Sequence edits in a nanobody designed against an Hpt domain-containing protein

The target was an Hpt domain-containing protein, or one domain of it, from unclassified Lachnospiraceae.

Target sequence: MDLQTKMRLERLGMDVPSTLARFLDNEKMLIKFLKKFEADDNMVKLTAAIKGGDVKTAFEAAHVLKGISANLSLGNLNTLISEQTELLRKEHLTQAGKMLPEVQEAYDEAKQIISILKV

Starting nanobody, numbered sequentially rather than by an antibody scheme: EVQLVESGGGLVQAGESLRLSCAASGSISDTYHMGWYRQPPGKQREGVAAILMDILEIYAESVKGRFAISKANAKNTVYLQMNSLRPEDTAVYYCKVIQKKVPYWGQGTQVTVSS

Predicted complex (target, then binder):
Amino acid sequence: MDLQTKMRLERLGMDVPSTLARFLDNEKMLIKFLKKFEADDNMVKLTAAIKGGDVKTAFEAAHVLKGISANLSLGNLNTLISEQTELLRKEHLTQAGKMLPEVQEAYDEAKQIISILKV
Amino acid sequence: EVQLVESGGGLVQAGESLRLSCAASGSISDTYHMGWYRQPPGKQREGVAAILMDILEIYAESVKGRFAISKANAKNTVYLQMNSLRPEDTAVYYCKVIQKKVPYWGQGTQVTVSS
């Protein structure tokens, strides 16, 4: 893995050596799975559900993003979405809604960085 | 400390199947990252399949559709079902577990596929 790619992934909060080890020490495989994140629509669902007061739908979308970010080692997003998921589990919708700007920012950064990675 | 024991290797003809097993013992609390590697004769060890958090299955392109990884958590055992074997699948197959960022390797089991 070249230095530029490693630094881009580290910006997302990834521990690159441990993440590569989980993906069979295969950079192309890791990038392939990261590229699948580009098709994610759970952030749109999460935002709409919170704004519409639908705690159950919001929790389901957040829970999916938590799993995806954990599997892909998107540490910055995973930290924020994990906290938001617990607020939604407890039906603390107003507190979860206050986190949306931070969660959206981490999500957008992940999408942007991933979009410029070469497979 | 974790100890891994592979089994199920052997000599088979092309097109046949084998099932490898990897039994983990010792201080196992949570093994989300288990995988299979292989070392073909005269080549570097390469990743074959992994299972992350008991959910996400990862395969090398050369084995996708032919090999299947699975896990039996009650037995701390990971399996590799190898179907439609080819001579190029001939290798020593190794089990790997990553726990708390520390890798553990098995001793390896020989798989030989004759034409």
């Amino acid at each position: 893995m070249d230095l530029q790619t490693k630094m881009r992934l580290e910006r997302l909060g990834m521990d690159v050596p441990s993440t590569l080890a989980r993906f069979l020490d295969n950079e192309k495989m890791l990038i392939k799975f990261l590229k699948k994140f580009e098709a994610d629509d759970n952030m749109v669902k999460l935002t709409a559900a919170i704004k519409g007061g639908d705690v159950k739908t919001a929790f389901e979308a957040a829970h999916v993003l938590k799993g995806i970010s954990a599997n892909l080692s998107l540490g910055n997003l995973n930290t924020l979405i994990s906290e938001q998921t617990e607020l939604l589990r407890k039906e603390h919708l107003t507190q979860a809604g206050k986190m949306l700007p931070e969660v959206q920012e981490a999500y957008d950064e992940a999408k942007q960085i991933i979009s410029i990675l070469k497979v | 400390e974790v100890q891994l024991v592979e089994s199920g290797g052997g000599l088979v003809q092309a097109g046949e199947s084998l099932r490898l097993s990897c039994a983990a013992s010792g201080s196992i609390s949570d093994t989300y990252h288990m995988g299979w590697y292989r070392q073909p004769p005269g080549k570097q060890r390469e990743g074959v399949a992994a299972i992350l958090m008991d959910i996400l299955e990862i395969y090398a392109e050369s084995v996708k559709g032919r090999f299947a990884i699975s896990k039996a958590n009650a037995k701390n055992t990971v399996y590799l079902q190898m179907n439609s074997l080819r001579p190029e699948d001939t290798a020593v197959y190794y089990c790997k577990v990553i726990q708390k960022k520390v890798p553990y390797w098995g001793q390896g089991t020989q798989v030989t596929v004759s034409s």

Nothing was measured in a laboratory; every structure and outcome was a computer prediction.

Variant 1. The edits p.Leu52Glu and p.Ile98Tyr were made to the starting design, the initial running best. Leu52 in CDR2 had packed against target Arg22 and Phe23, and Ile98 in CDR3 against target Ala21. The variant was predicted to be a much weaker binder. It could not be placed reliably on the target. A charge beside the phenylalanine ring or extra bulk beside the alanine could have been responsible.

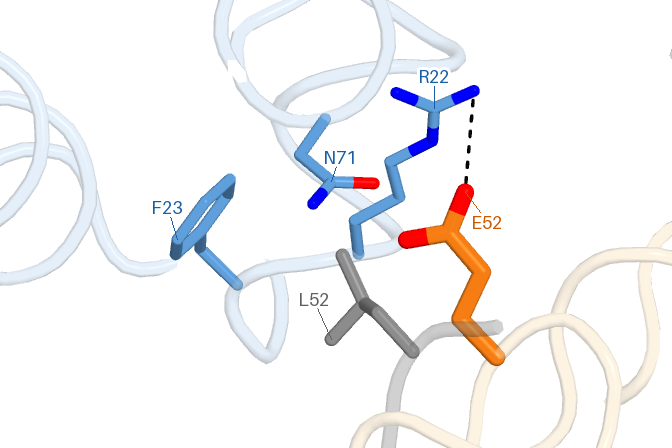
Close-up of p.Leu52Glu with target Arg22, Phe23 and Asn71, showing the old side chain in gray, the new one in orange and target residues in blue. Only one of the repeated predictions is pictured each time, with dashes for its possible hydrogen bonds; the text counts only contacts that most of the models share.

Variant 2. The edits p.Leu52Ser and p.Ile58Ala shortened two CDR2 side chains. Leu52 had touched target Arg22 and Phe23, while Ile58 had rested on target Phe23, Leu24, Met29 and Phe33. Upon these edits, the complex was predicted to form less readily. Its arrangement was uncertain, but the smaller residues probably covered too little of this hydrophobic patch.

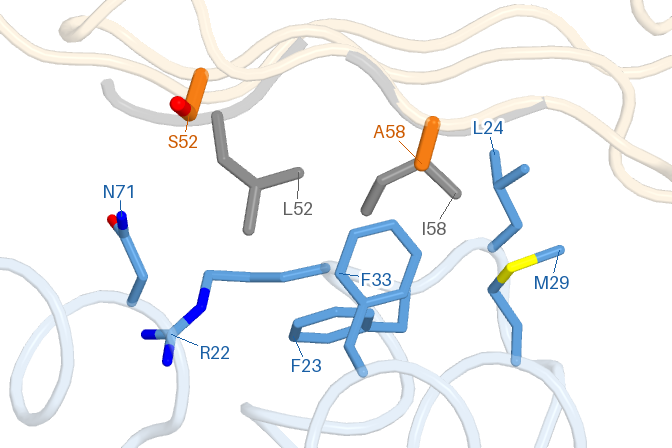
Close-up of p.Ile58Ala and p.Leu52Ser, laid onto the earlier design's pose, with target Arg22, Phe23, Leu24, Met29 and Phe33.

Variant 3. The edit p.Tyr59Lys replaced a CDR2 residue that had only grazed target Met29. The change left predicted affinity essentially unaltered, and the running best was retained. Lysine made similarly marginal contact, suggesting that this side chain contributed little to the interface.

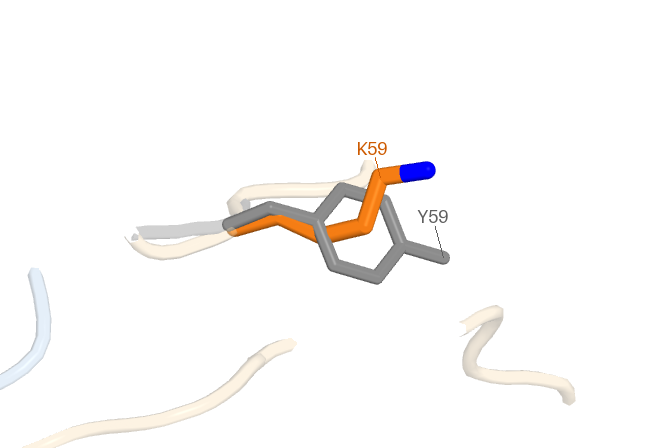
Close-up of p.Tyr59Lys, with no target residue near enough to be drawn.

Variant 4. The edits p.His33Glu and p.Met53Tyr were combined. His33 in CDR1 had lain against target Arg22, and Met53 in CDR2 had brushed target Asn71. In predicted binding, the running best held a large advantage. The variant had no dependable binding mode, so neither edit could be singled out. Any attraction between glutamate and the target's arginine was apparently insufficient.

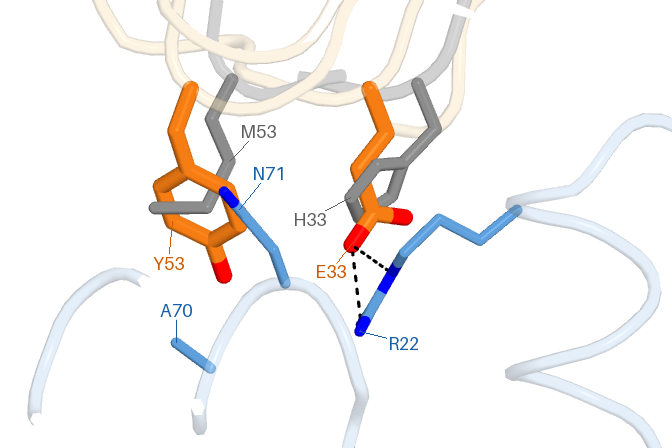
Close-up of p.His33Glu and p.Met53Tyr with target Arg22, Ala70 and Asn71.

Variant 5. The edit p.Asp54Tyr changed a CDR2 residue that had made no consistent target contact. Introduced into the binder, it improved predicted affinity, and this variant became the running best. Tyr54 packed against target Gly67, Ala70 and Asn71, its backbone hydrogen-bonded to Asn71, and binder Leu52 also reached Asn71. The small glycine and alanine probably left room for a ring to lie against the helix, extending the interface.

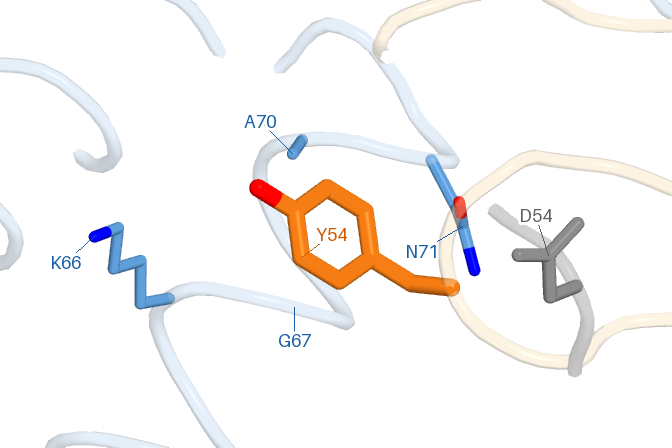
Close-up of p.Asp54Tyr, with the old binder laid onto the new pose, and target Lys66, Gly67, Ala70 and Asn71.

Variant 6. The edit p.Leu52Tyr replaced the leucine now lying among target Arg22, Phe23 and Asn71. The variant was predicted to bind far more weakly than the running best. No trustworthy complex emerged. As this was the only edit, the site appeared to suit leucine's compact, nonpolar shape much better than a long ring bearing a hydroxyl group.

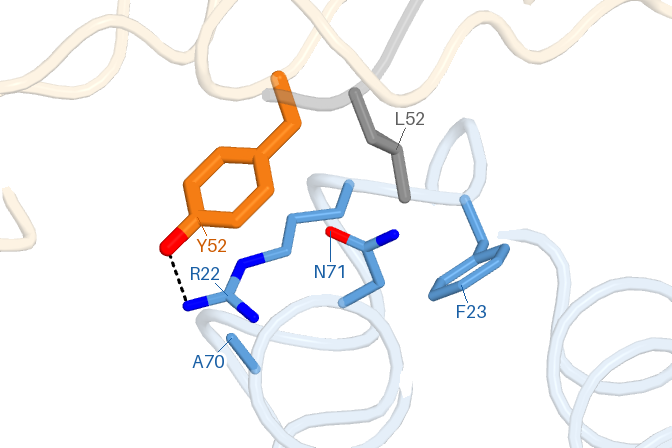
Close-up of p.Leu52Tyr with target Arg22, Phe23, Ala70 and Asn71.

Variant 7. The edits p.Thr31Lys and p.Met53Phe were made together. Thr31 in CDR1 had lacked a stable target contact, and Met53 had only skimmed target Asn71. With both edits, the complex was predicted to form more readily, and both were carried forward. Lys31 still had no regular partner and Phe53 scarcely reached Asn71, so the contacts did not explain the gain.

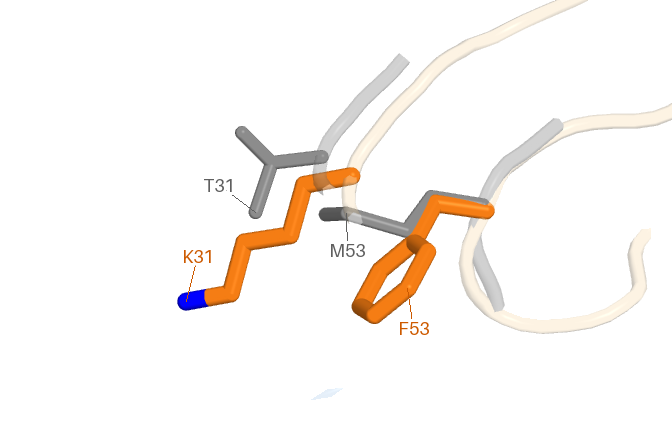
Close-up of p.Met53Phe and p.Thr31Lys, with no target residue near enough to be drawn.

Variant 8. The edit p.His33Thr replaced a histidine that, in the running best, both packed against and hydrogen-bonded to target Arg22. The change decreased predicted affinity and was not kept. Thr33 preserved the packing but not the hydrogen bond, and binder Leu52 lost contact with Arg22. In this setting, the shorter side chain probably left the arginine less well held.

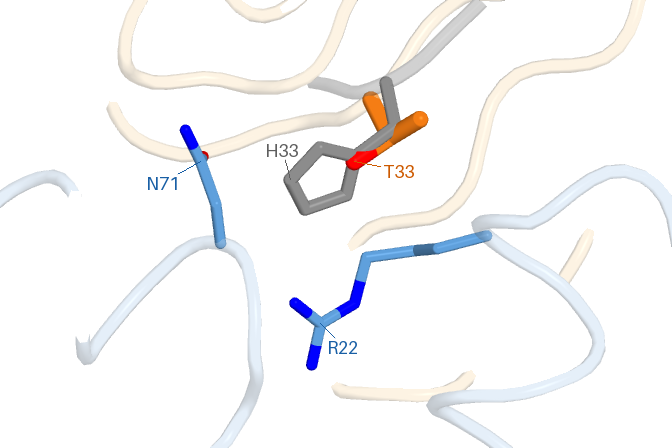
Close-up of p.His33Thr with target Arg22 and Asn71.

Variant 9. The edit p.Leu56Phe enlarged a CDR2 residue that had touched target Phe23, Phe33 and Asn71. The comparison of predicted binding favored the running best. Phe56 retained the contacts with Phe33 and Asn71 and reached target Leu72, but no longer met Phe23. The rigid ring may have fitted this surface less well than branched leucine.

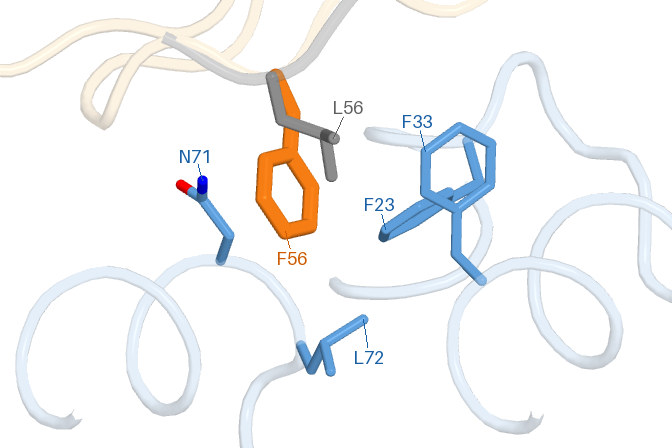
Close-up of p.Leu56Phe with target Phe23, Phe33, Asn71 and Leu72.

Variant 10. The edits p.Ala50Asp, p.Leu52Arg and p.Tyr54Gln all fell in CDR2. Ala50 had touched target Leu24, Leu52 had met target Arg22, Phe23 and Asn71, and Tyr54 had covered target Gly67, Ala70 and Asn71, with a backbone hydrogen bond to the last. Together, the edits severely compromised predicted affinity. The binder's position was unresolved. Charges against nonpolar surface, repulsion from Arg22 and loss of the ring were all plausible causes.

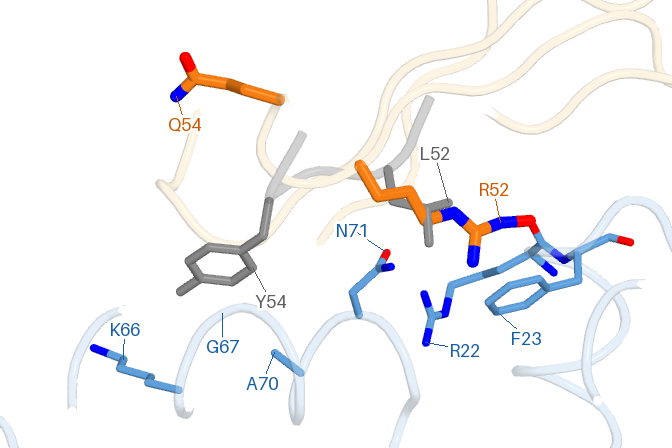
Close-up of p.Leu52Arg and p.Tyr54Gln with target Arg22, Phe23, Gly67, Ala70 and Asn71.

Variant 11. The edits p.Leu52Trp, p.Tyr54His and p.Ile58Trp were combined. Leu52 and Ile58 had flanked target Phe23, with Ile58 also covering target Leu24, Met29 and Phe33, while Tyr54 had lain along target Gly67, Ala70 and Asn71. The variant was a much weaker predicted binder. It lacked a credible docked structure. The tryptophans may have overfilled the hydrophobic patch, although a cost from histidine could not be excluded.

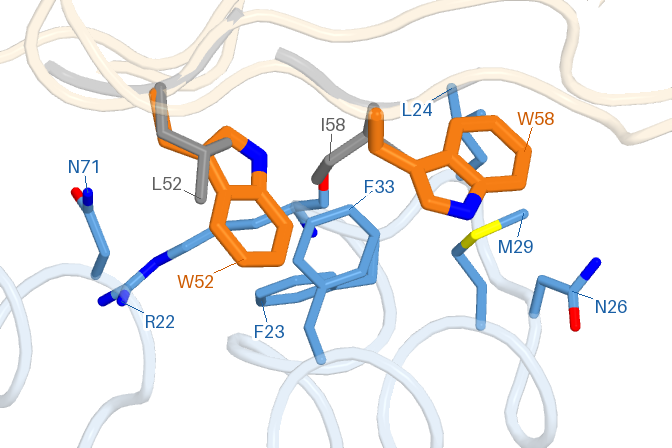
Close-up of p.Ile58Trp and p.Leu52Trp, laid onto the earlier design's pose, with target Arg22, Phe23, Leu24, Met29 and Phe33.

Variant 12. The edits were p.His33Tyr, p.Leu52Val and p.Leu56Arg. His33 had hydrogen-bonded to target Arg22, which Leu52 also touched; both leucines had met target Phe23 and Asn71, and Leu56 also target Phe33. Upon these edits, the modelled complex formed far less readily. Tyr33 reproduced the histidine's interactions, but Val52 reached only Phe23 and Arg56 hardly touched Phe33. Binder Tyr54 lost its Ala70 contact and its hydrogen bond to Asn71. Poorer CDR2 packing was the likely cause.

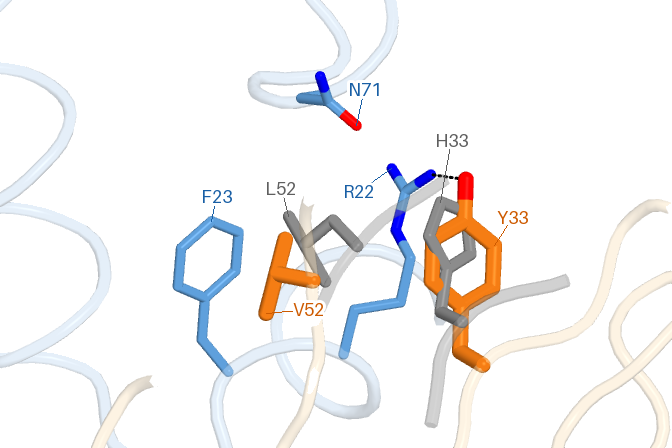
Close-up of p.Leu52Val and p.His33Tyr with target Arg22, Phe23 and Asn71.

Variant 13. The edits p.His33Thr and p.Met34Val changed adjacent CDR1 residues. His33 had packed against and hydrogen-bonded to target Arg22, whereas Met34 had no persistent target contact. The pair increased predicted affinity and entered the running best. Thr33 kept only the packing, and Val34 made no lasting contact. Binder Phe53 now met target Arg22 and Ala70 and took over the backbone hydrogen bond to Asn71 from Tyr54, which also left Ala70; binder Leu56 lost target Phe23. Since this variant differed from variant 8 only by Val34, that residue made the difference alongside Thr33, perhaps by repositioning the loops from within.

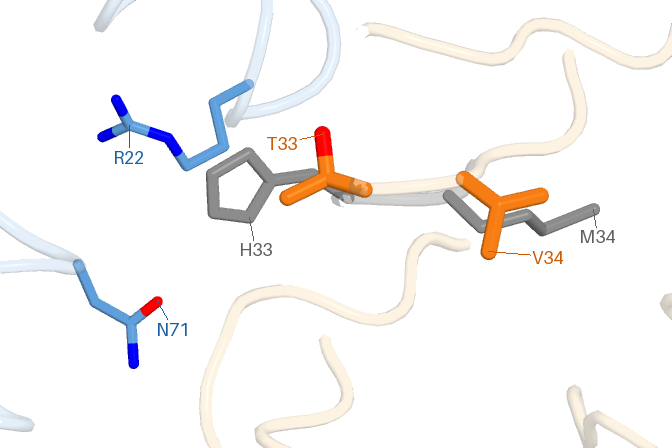
Close-up of p.His33Thr and p.Met34Val with target Arg22 and Asn71.

Variant 14. The edits p.Ala50Val and p.Leu56Phe enlarged residues that had touched target Leu24 and target Phe33 and Asn71, respectively. Predicted binding strongly favored the running best. Those contacts persisted and Phe56 added target Leu72, but the binder shifted. It gained contacts with target Gly67, Val64 and Asn26, while binder Thr33 and Phe53 left target Arg22 and framework Tyr37 lost its hydrogen bond to target Asp25. The combined bulk probably displaced the binder.

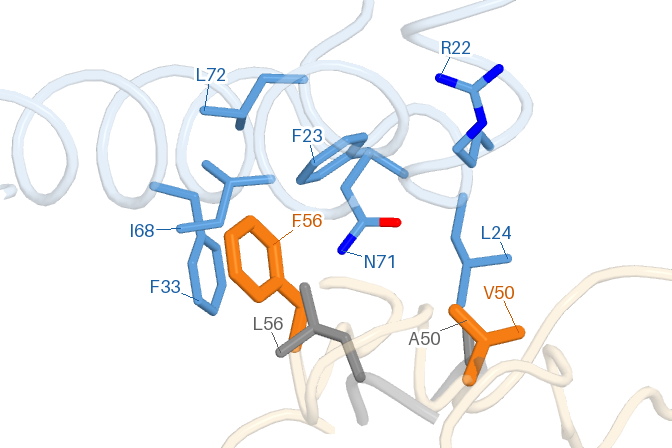
Close-up of p.Leu56Phe and p.Ala50Val with target Phe23, Leu24, Phe33, Asn71 and Leu72.

Variant 15. The edits p.Leu52Arg, p.Phe53Tyr and p.Tyr54Pro altered consecutive CDR2 residues. Leu52 and Phe53 had both contacted target Arg22 and Asn71, Leu52 also Phe23, and Phe53 also Ala70; Tyr54 had rested on target Gly67. Introduced together, they greatly reduced predicted affinity. The model gave no convincing placement. Arginine again brought like charge toward Arg22, and proline may have distorted the backbone that hydrogen-bonded to Asn71.

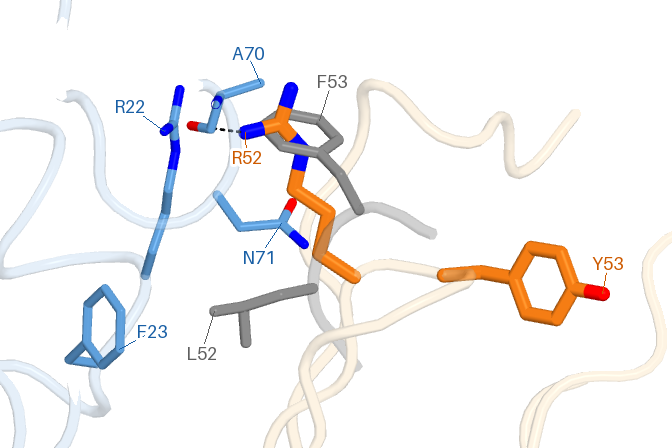
Close-up of p.Leu52Arg and p.Phe53Tyr with target Arg22, Phe23, Ala70 and Asn71.

Variant 16. The edits were p.Ile55Asn, p.Tyr59Ala and p.Lys96Arg. In CDR2, Ile55 had no sustained target contact and Tyr59 had grazed target Met29, while Lys96 in CDR3 had formed a salt bridge with target Asp25. The variant was predicted to be a stronger binder and became the running best. Arg96 exchanged the salt bridge for a hydrogen bond to the backbone of target Ala21, while Asn55 and Ala59 remained peripheral. The new bond may have helped, but no edit was tested alone.

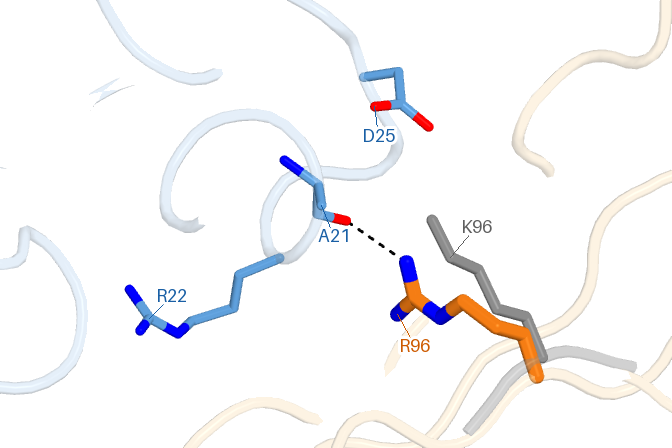
Close-up of p.Lys96Arg with target Ala21, Arg22 and Asp25.

Variant 16 was the best design overall and was predicted, with a confidently modelled interface, to bind far better than the starting design. It carried p.Thr31Lys, p.His33Thr, p.Met34Val, p.Met53Phe, p.Asp54Tyr, p.Ile55Asn, p.Tyr59Ala and p.Lys96Arg.

Final sequence: EVQLVESGGGLVQAGESLRLSCAASGSISDKYTVGWYRQPPGKQREGVAAILFYNLEIAAESVKGRFAISKANAKNTVYLQMNSLRPEDTAVYYCRVIQKKVPYWGQGTQVTVSS

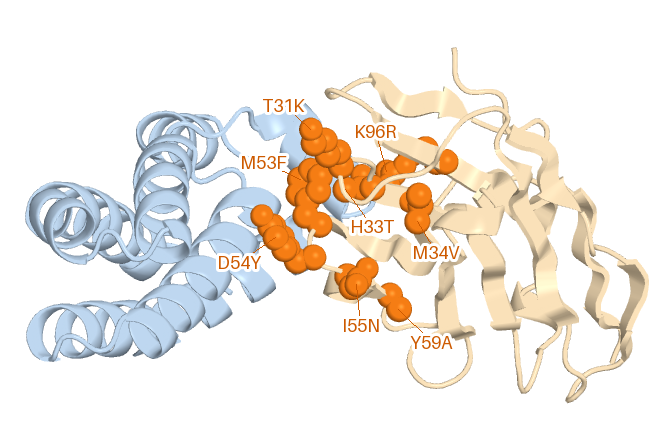
The whole final complex, with the target in pale blue, the binder in pale orange and side chains that differ from the start as orange spheres.

The predictions favored a closely fitted aliphatic core in CDR2: binder Ala50, Leu52, Leu56 and Ile58 against target Phe23, Leu24, Met29 and Phe33. Beside it, they favored aromatic residues at binder positions 53 and 54, along the target helix bearing His63, Gly67, Ala70 and Asn71, with a backbone hydrogen bond to Asn71. Against target Arg22, binder Thr33 was favored when paired with Val34, but not with Met34.

Around this core, binder Tyr37 hydrogen-bonded to target Asp25, Arg96 and Ile98 engaged target Ala21, and Lys101 formed a salt bridge with target Asp15, although their individual contributions were not tested. Binder positions 31, 55 and 59 tolerated change. The predictions argued against enlarging, shrinking or charging the core residues, above all Leu52: every variant that replaced it fared worse, though only tyrosine was tried there alone.